User: How can a nanobody grip a site that mixes greasy side chains, a strand with exposed backbone groups, and a polar, partly charged rim? The target is a DUF2023 domain-containing protein from Methanosarcinaceae.

Target sequence: MRCIQLNKSTEKLLKRSLDGNMQVFMHHIYEFQKGLRDLILHTTHIRFLNDITATLQKKDIPYIIHPVGEKNINVFFGNEKCIRVINNIGNKKLSQYTDEEDFILGIMLGYDRLQQCERYIQRKNGSSKVEELIG

Starting nanobody: QVQLVESGGGLVQPGGSLRLSCAASRSTSNIIWTGWYRQAPGKERESVASHQRTGLINYADSVKGRFTISRDNAKNTVYLQMNSLKPEDTAVYYCTTFVIDDEELSWGQGTQVTVSS

Predicted starting complex, target first:
């Protein structure tokens, strides 16, 4: 049984999702400014690049941009020290990070420490599975 | 979309130097991100150097200390100075940019660099 209200809710949510890319980004900035996160990775379409970088620069938030394919970008932003670490790791696919680099990233993004330790141990044991990327 | 044309590739002996140029059809002051990539036969394209509007510069480990990325806004040109070249630097080199208001990454057609005696 479907109702008209559910269908309208779903359509509204989809429209907000399509128009709301900057709203998600601004929420991430709020989390950073409140001290809840030290580093944020925001993956989005390049069409938002100008708005994102202008906002980060106006708010004096350090950032670094990595291309993802032809039309997408990874925007890392947050604490200057975290940005320096990301810059040192370099512009490469997240799947090409070494076990140590992957661990460093997970910790900086604020993921659970024990889960990141477990992930590190699994990667060092040479699992044949391709590691899932958090992005 | 900005148009990019690479030049300066060629054949050089090991230990030699080349300077690659990437001429942009629009002002380089509007570039938010620029980079040099290379692709050897049978390999994936890899990042060599990047320069961001914030001033951040990154080099691949294999070229650190040997390659330098730079920009000349008066000439609308991005450069890659390559010193102490090695046979493993042999590849097609591409420049690429993100420019204000573009909707996709712009790529040049590439320039061949061959390091061999």
């Amino acid at each position: 049984m479907r109702c008209i209200q559910l269908n309208k809710s779903t359509e509204k949510l989809l429209k907000r999702s399509l128009d709301g890319n900057m709203q998600v980004f601004m929420h991430h900035i709020y989390e950073f400014q409140k001290g809840l996160r030290d580093l944020i990775l925001h993956t989005t379409h390049i069409r938002f690049l100008n708005d994102i970088t202008a906002t980060l620069q106006k708010k004096d938030i350090p950032y670094i941009i990595h291309p993802v394919g032809e039309k997408n970008i990874n925007v890392f932003f947050g604490n200057e020290k975290c940005i320096r670490v990301i810059n040192n790791i370099g512009n490469k696919k997240l799947s090409q990070y070494t076990d140590e680099e992957d661990f460093i990233l997970g910790i900086m993004l604020g993921y659970d420490r024990l889960q990141q330790c477990e992930r590190y141990i699994q990667r060092k044991n040479g699992s044949s599975k391709v590691e899932e990327l958090i992005g | 979309q900005v148009q990019l044309v690479e030049s300066g590739g060629g054949l050089v002996q090991p230990g030699g130097s080349l300077r690659l140029s990437c001429a942009a059809s629009r002002s380089t002051s509007n570039i938010i991100w620029t980079g040099w990539y290379r692709q050897a036969p049978g390999k994936e394209r890899e990042s060599v150097a990047s320069h961001q509007r914030t001033g951040l510069i990154n080099y691949a480990d294999s070229v650190k200390g040997r390659f330098t990325i730079s920009r000349d806004n008066a000439k609308n040109t991005v450069y890659l100075q390559m010193n102490s070249l090695k046979p493993e630097d042999t590849a097609v080199y591409y420049c690429t940019t993100f420019v204000i208001d573009d909707e996709e990454l712009s790529w040049g057609q590439g320039t061949q660099v061959t390091v061999s005696s």

Model: It has to cover nonpolar surface while offering hydrogen-bond partners to the polar groups it shields from water. The structures and binding outcomes here are all predictions, with no measurements behind them. Numbering is sequential along each chain, not by an antibody scheme.

In the starting model, binder W33 and Q52 hydrogen-bond to the backbone of target I65. CDR3 covers the patch around target I46 and L49, while framework residues Y37 and S47 hydrogen-bond to target N91.

User: What does Q52M do in CDR2?

Model: This mutant ranks far worse than the start. Glutamine lies against target I64 and I65 and hydrogen-bonds to the I65 backbone. Methionine rests on target Y63 and I64 but has no amide to make that bond, which probably explains much of the loss. Elsewhere, binder E103 gains a salt bridge to target R47, and binder W107 stops packing against target E70.

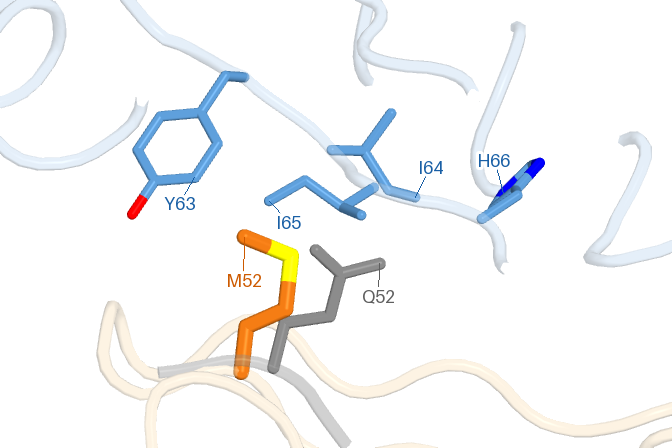
Q52M, with the old side chain in gray, the new one in orange, and target Y63, I64, I65 and H66 in blue. Throughout, dashed lines are the polar contacts of just the one model drawn; only those that persist from model to model count as bonds in the text.

User: And L105E in CDR3?

Model: It is predicted to weaken binding. Leucine's backbone hydrogen-bonds to that of target E70, whereas glutamate only grazes target P67. Binder W33, Q52 and F98 also each lose a contact with target I65. Glutamate has the same backbone atoms, so the side chain seems to affect how the loop sits.

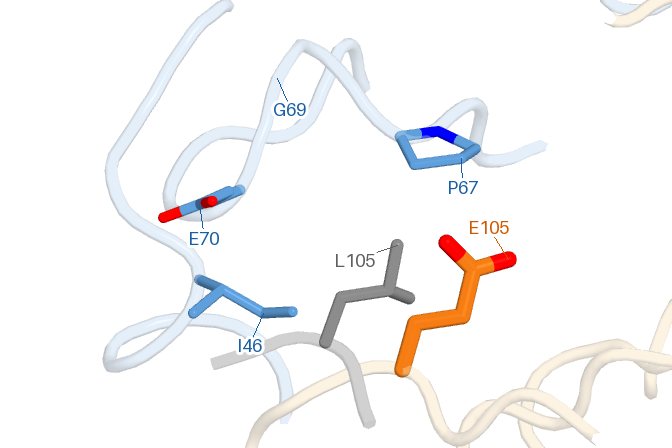
L105E beside target I46, P67, G69 and E70.

User: How does T54I/F98Y fare?

Model: The calculation strongly disfavors it. Beforehand, T54 in CDR2 touches target Y63, and F98 in CDR3 nestles among target I46, L49, I65, P67 and I73. The mutant cannot be placed reliably on the target. A hydroxyl may be costly in that nonpolar patch, but the two substitutions cannot be judged separately.

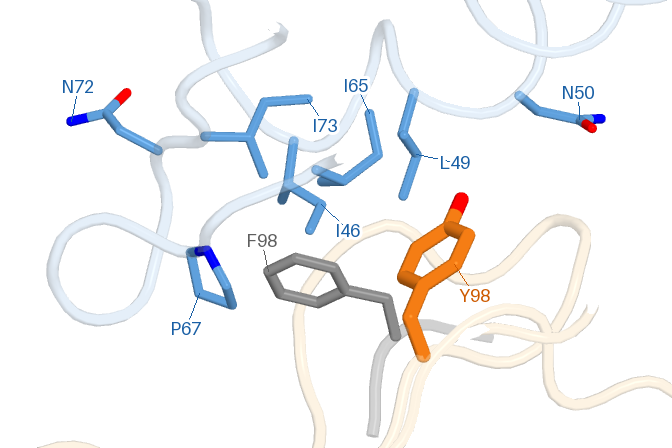
F98Y among target I46, L49, I65, P67 and I73.

User: What about T54V alone?

Model: It ranks worse. Valine keeps threonine's contact with target Y63 and adds one with target Q57, so lost packing is not the explanation. The substitution swaps a hydroxyl for a methyl, suggesting that a wholly nonpolar, branched side chain suits this spot poorly.

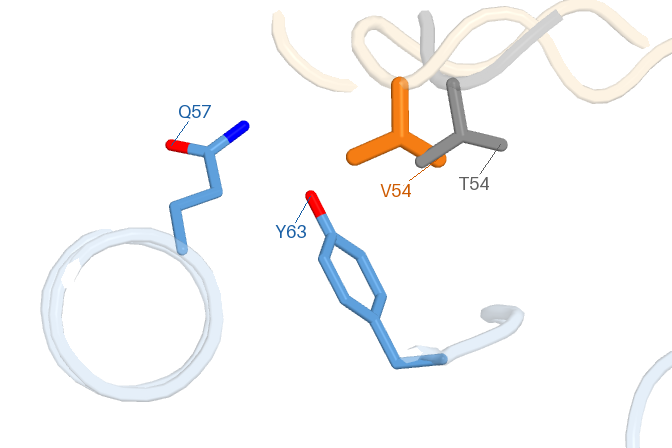
T54V next to target Q57 and Y63.

User: What happens with Q52L/E103N?

Model: Binding is predicted to weaken greatly, and no dependable bound arrangement emerges. Leucine cannot reproduce glutamine's hydrogen bond to target I65, while E103 in CDR3 only skims target H45, I46 and R47 to begin with. Q52M makes position 52 the likelier cause, though this pair does not isolate it.

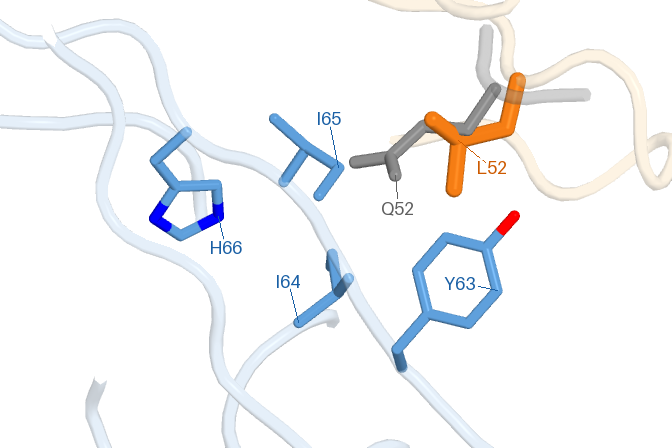
Q52L laid onto the earlier design's pose, near target Y63, I64, I65 and H66.

User: What does S50T do in CDR2?

Model: It ranks better, and this mutant becomes the best design so far. Serine has no lasting contact with the target, but threonine packs against target N91. Its extra methyl plausibly fills a small gap beside a residue the framework already holds, without giving up the hydroxyl.

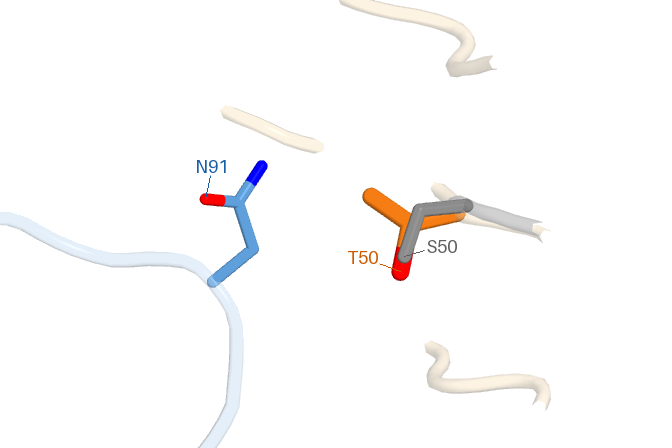
S50T beside target N91.

User: With S50T carried forward, what about E103R?

Model: The calculation disfavors it. In the best design so far, binder E103 forms a salt bridge with target R47. Arginine puts a positive charge beside that positive residue, so attraction presumably gives way to repulsion.

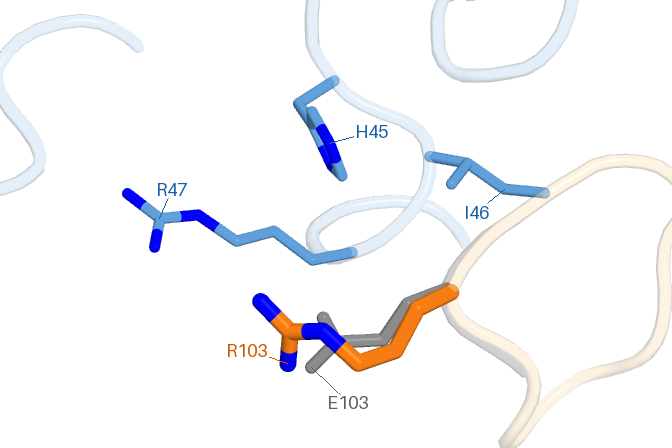
E103R near target H45, I46 and R47.

User: And N58Y in CDR2?

Model: This mutant ranks worse. Asparagine hydrogen-bonds to the backbone of target N87, while tyrosine loses that bond and leans on target G90. Contact from a large ring apparently does not make up for a short, well-placed amide.

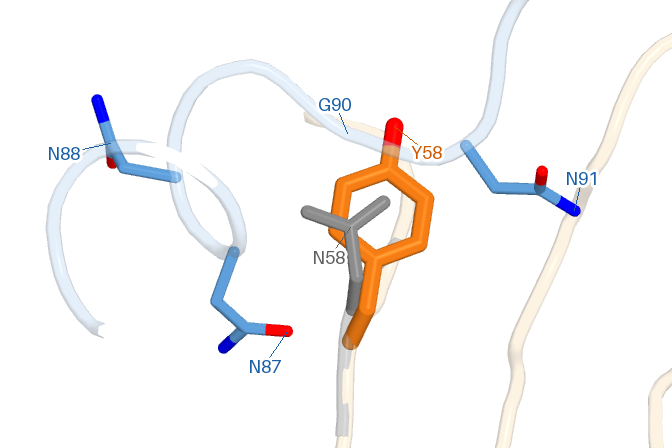
N58Y alongside target N87, N88, G90 and N91.

User: How does I32R/L56T compare?

Model: It ranks far worse. I32 in CDR1 rests on target L49, and L56 in CDR2 on target I64, both hydrophobic pairings. Making one charged and the other smaller and polar could undermine them, but the mutant's placement is too uncertain to show new contacts, and neither substitution can be singled out.

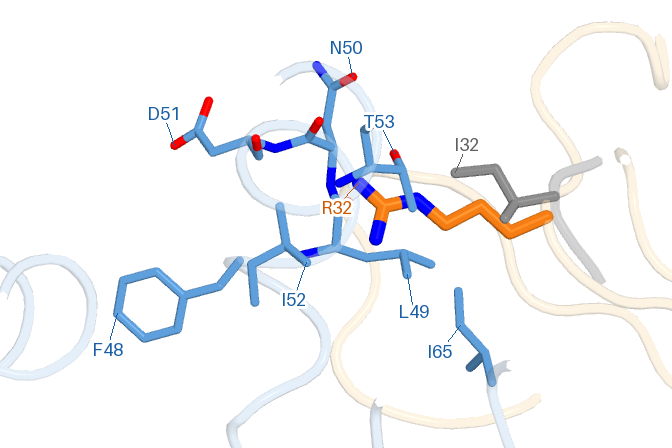
I32R laid onto the earlier design's pose, near target L49, N50, T53 and I65.

User: What comes of T54V/F98W?

Model: It is strongly disfavored by the calculation. The original residues meet target Y63 and the patch around target I46 and L49, respectively, whereas the mutant has no trustworthy docked structure. T54V alone carries a smaller penalty in the starting design, so the bulk of tryptophan may add to the damage.

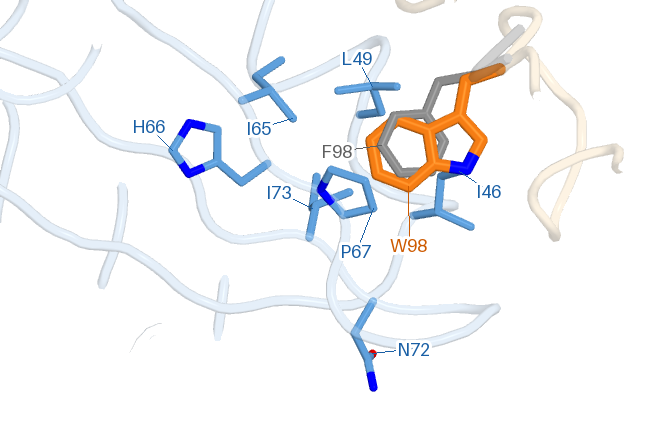
F98W among target I46, L49, I65, P67 and I73.

User: What about N58R?

Model: It is predicted to weaken binding sharply. Arginine lies along target N87 and G90 and hydrogen-bonds to the backbone of target N88 in place of N87. Meanwhile, binder S47 loses its hold on target N91, and binder W33 its packing against target I65. As with tyrosine, a larger side chain seems a poor fit, here unsettling other contacts too.

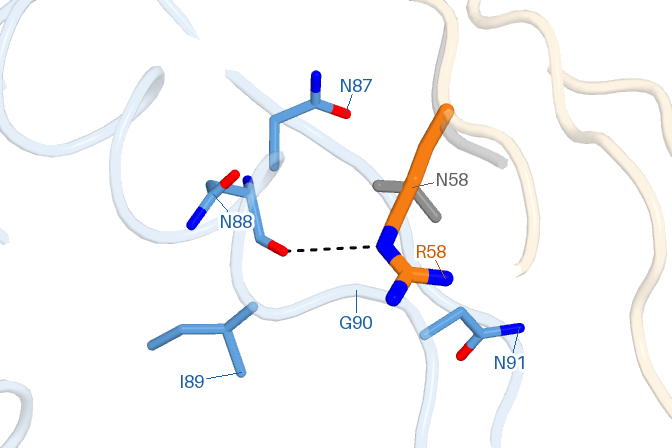
N58R with target N87, N88, I89, G90 and N91.

User: And D102I in CDR3?

Model: The ranking is essentially unchanged, so D102 stays. Aspartate only brushes target I46, and isoleucine finds no persistent partner. A position so loosely involved probably has little to gain or lose.

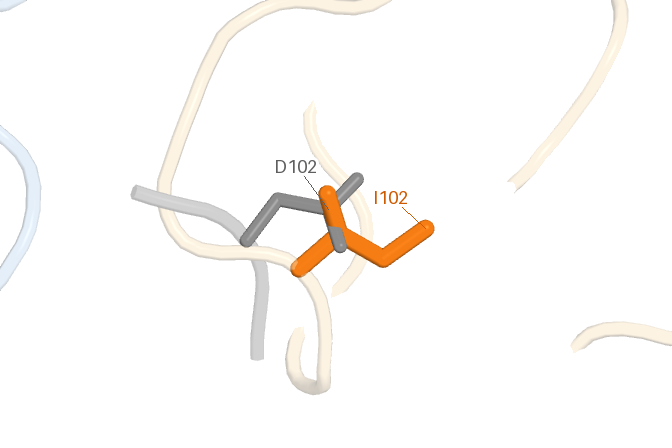
D102I, with no target residue close enough to be drawn.

User: What does I32Y do?

Model: This mutant ranks far worse. Tyrosine retains isoleucine's contact with target L49 and also reaches target T53, so the contacts alone do not explain the drop. The ring may be too bulky to sit comfortably against this helix.

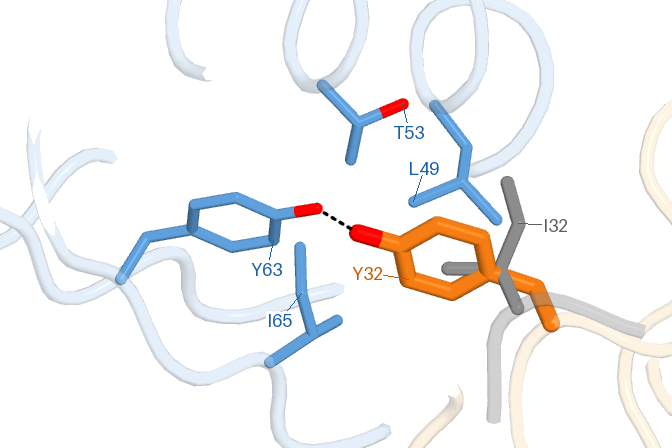
I32Y near target L49, T53, Y63 and I65.

User: How does L56R fare?

Model: Predicted binding stays about the same, and the substitution is not kept. Like leucine, arginine packs against target I64. It adds contact with target I83, a hydrogen bond to the target Y63 backbone and a salt bridge with target E80, while binder N58 picks up target G90. The cost of ordering and partly dehydrating a long, charged side chain may cancel those gains.

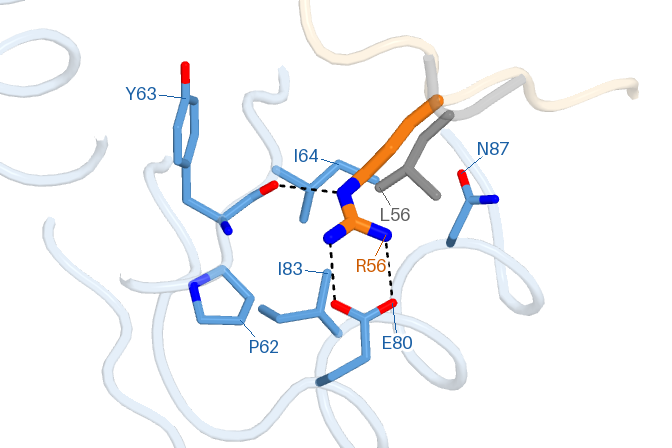
L56R among target Y63, I64, E80, I83 and N87.

User: What about I100V in CDR3?

Model: It ranks about level with the best design so far, which stays as it is. Isoleucine sits against target N50, and the shorter valine scarcely reaches it. That contact appears to contribute little.

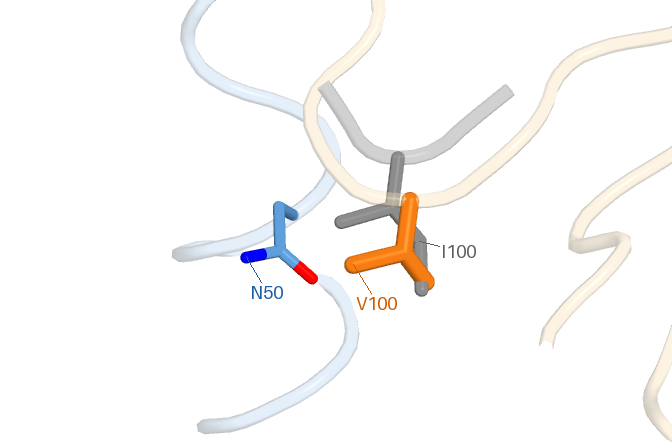
I100V beside target N50.

User: And F98I?

Model: It is predicted to strengthen binding, and joins S50T in the best design so far. Isoleucine keeps phenylalanine's contacts with target I46 and L49 but gives up target I65, P67 and I73. At the same time, binder I32 gains target N50, and binder L105 gains target I46. A smaller hydrophobic residue may let the neighboring loops settle closer, which would also fit the poor results of the pairs containing F98Y and F98W.

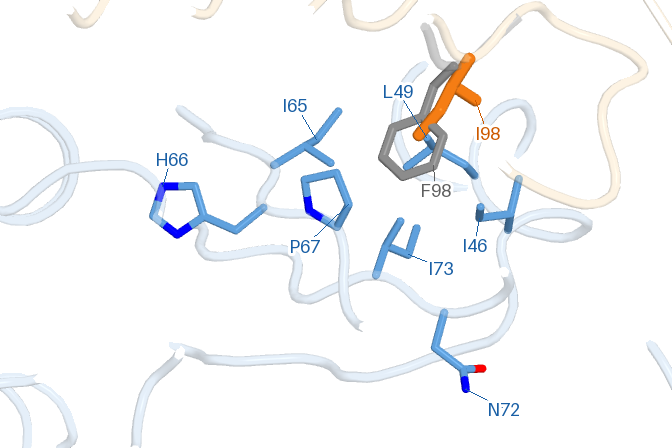
F98I among target I46, L49, I65, P67 and I73.

User: On that background, what does T54G/I100V do?

Model: The calculation favors it, and both substitutions are carried forward. Where threonine packs against target Y63, glycine only grazes it and target Q57, while valine preserves the contact with target N50. Binder Q52 shifts its packing from target I64 to Y63 and gains a hydrogen bond to the Y63 backbone. Binder I32 reaches target T53, although binder L105 loses packing against target I46 and E70.

Removing the side chain at 54 may give CDR2 room to approach the strand. The neutral result for I100V alone points toward glycine, but that mutant still has F98, so the attribution is tentative.

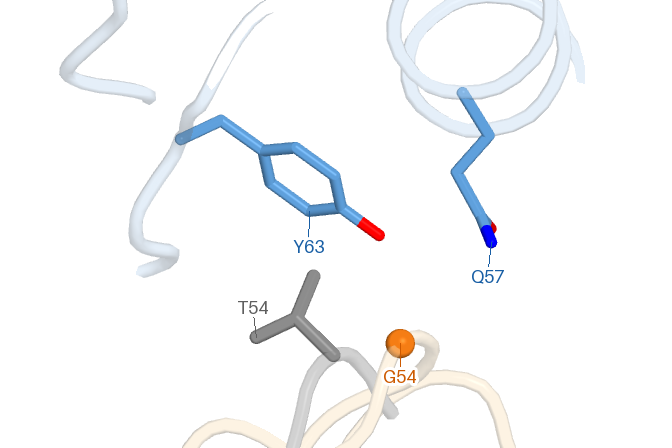
T54G next to target Q57 and Y63.

User: What happens with G54S/E104F?

Model: It ranks about the same, so neither substitution is kept. Serine packs against target Y63 and hydrogen-bonds with it, unlike glycine, but binder Q52 lets go of target Y63 and returns to I64. In CDR3, E104 rests on target K71, whereas phenylalanine only skims target I46, E70 and K71. Binder L105 regains packing against target E70, and binder I32 loses target T53. These exchanges may roughly balance, though the separate effects are unknown.

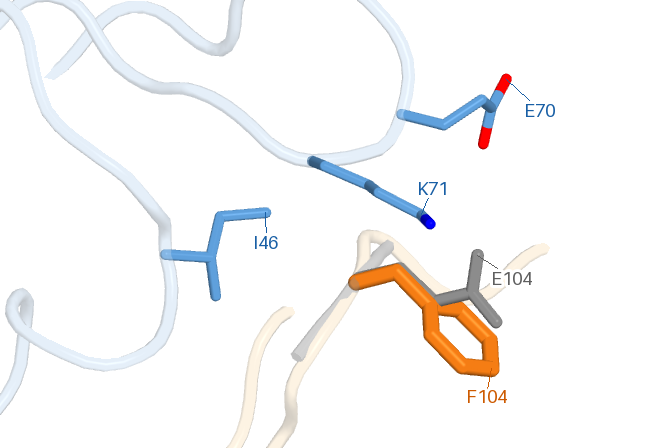
E104F near target I46, E70 and K71.

User: Which design is best overall?

Model: S50T/T54G/F98I/I100V, which ranks far better than the start and has a confidently predicted interface.

Final sequence: QVQLVESGGGLVQPGGSLRLSCAASRSTSNIIWTGWYRQAPGKERESVATHQRGGLINYADSVKGRFTISRDNAKNTVYLQMNSLKPEDTAVYYCTTIVVDDEELSWGQGTQVTVSS

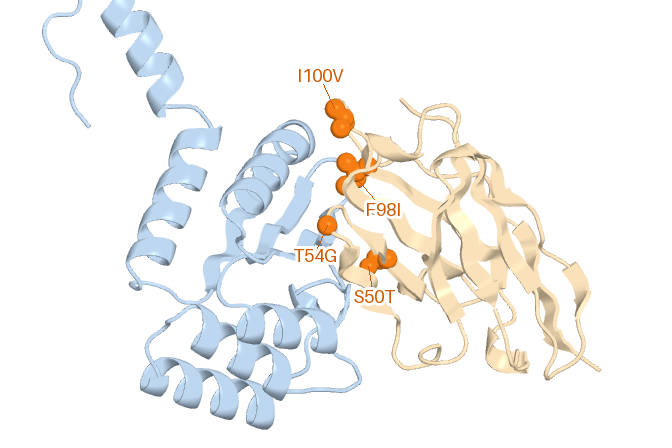
The whole final complex, with the target in pale blue, the binder in pale orange, and side chains that differ from the start as orange spheres.

User: What does this target want from a binder?

Model: The predictions favor well-placed hydrogen bonds to its backbone, surrounded by compact hydrophobic side chains. Binder W33 and Q52 bond to target I65, with Q52 also reaching target Y63. Binder N58 bonds to target N87, and the backbone of binder L105 to target E70. The amides at 52 and 58 outrank every replacement tried.

Against target I46 and L49, the calculation prefers isoleucine at binder positions 32 and 98. It also favors threonine at 50, joining binder Y37 and S47 around target N91, and a negative charge at 103 facing target R47. Binder position 54 appears best kept small, as glycine or perhaps serine. The binder tolerates arginine at 56, valine at 100 and isoleucine at 102.

The predictions argue against aromatic bulk at binder positions 32 and 98, large residues at 58, nonpolar replacements at 52 and 54, arginine at 103 and glutamate at 105. Added contacts alone are a poor guide here, since a smaller side chain that lets its neighbors fit can rank above a larger one that touches more of the target.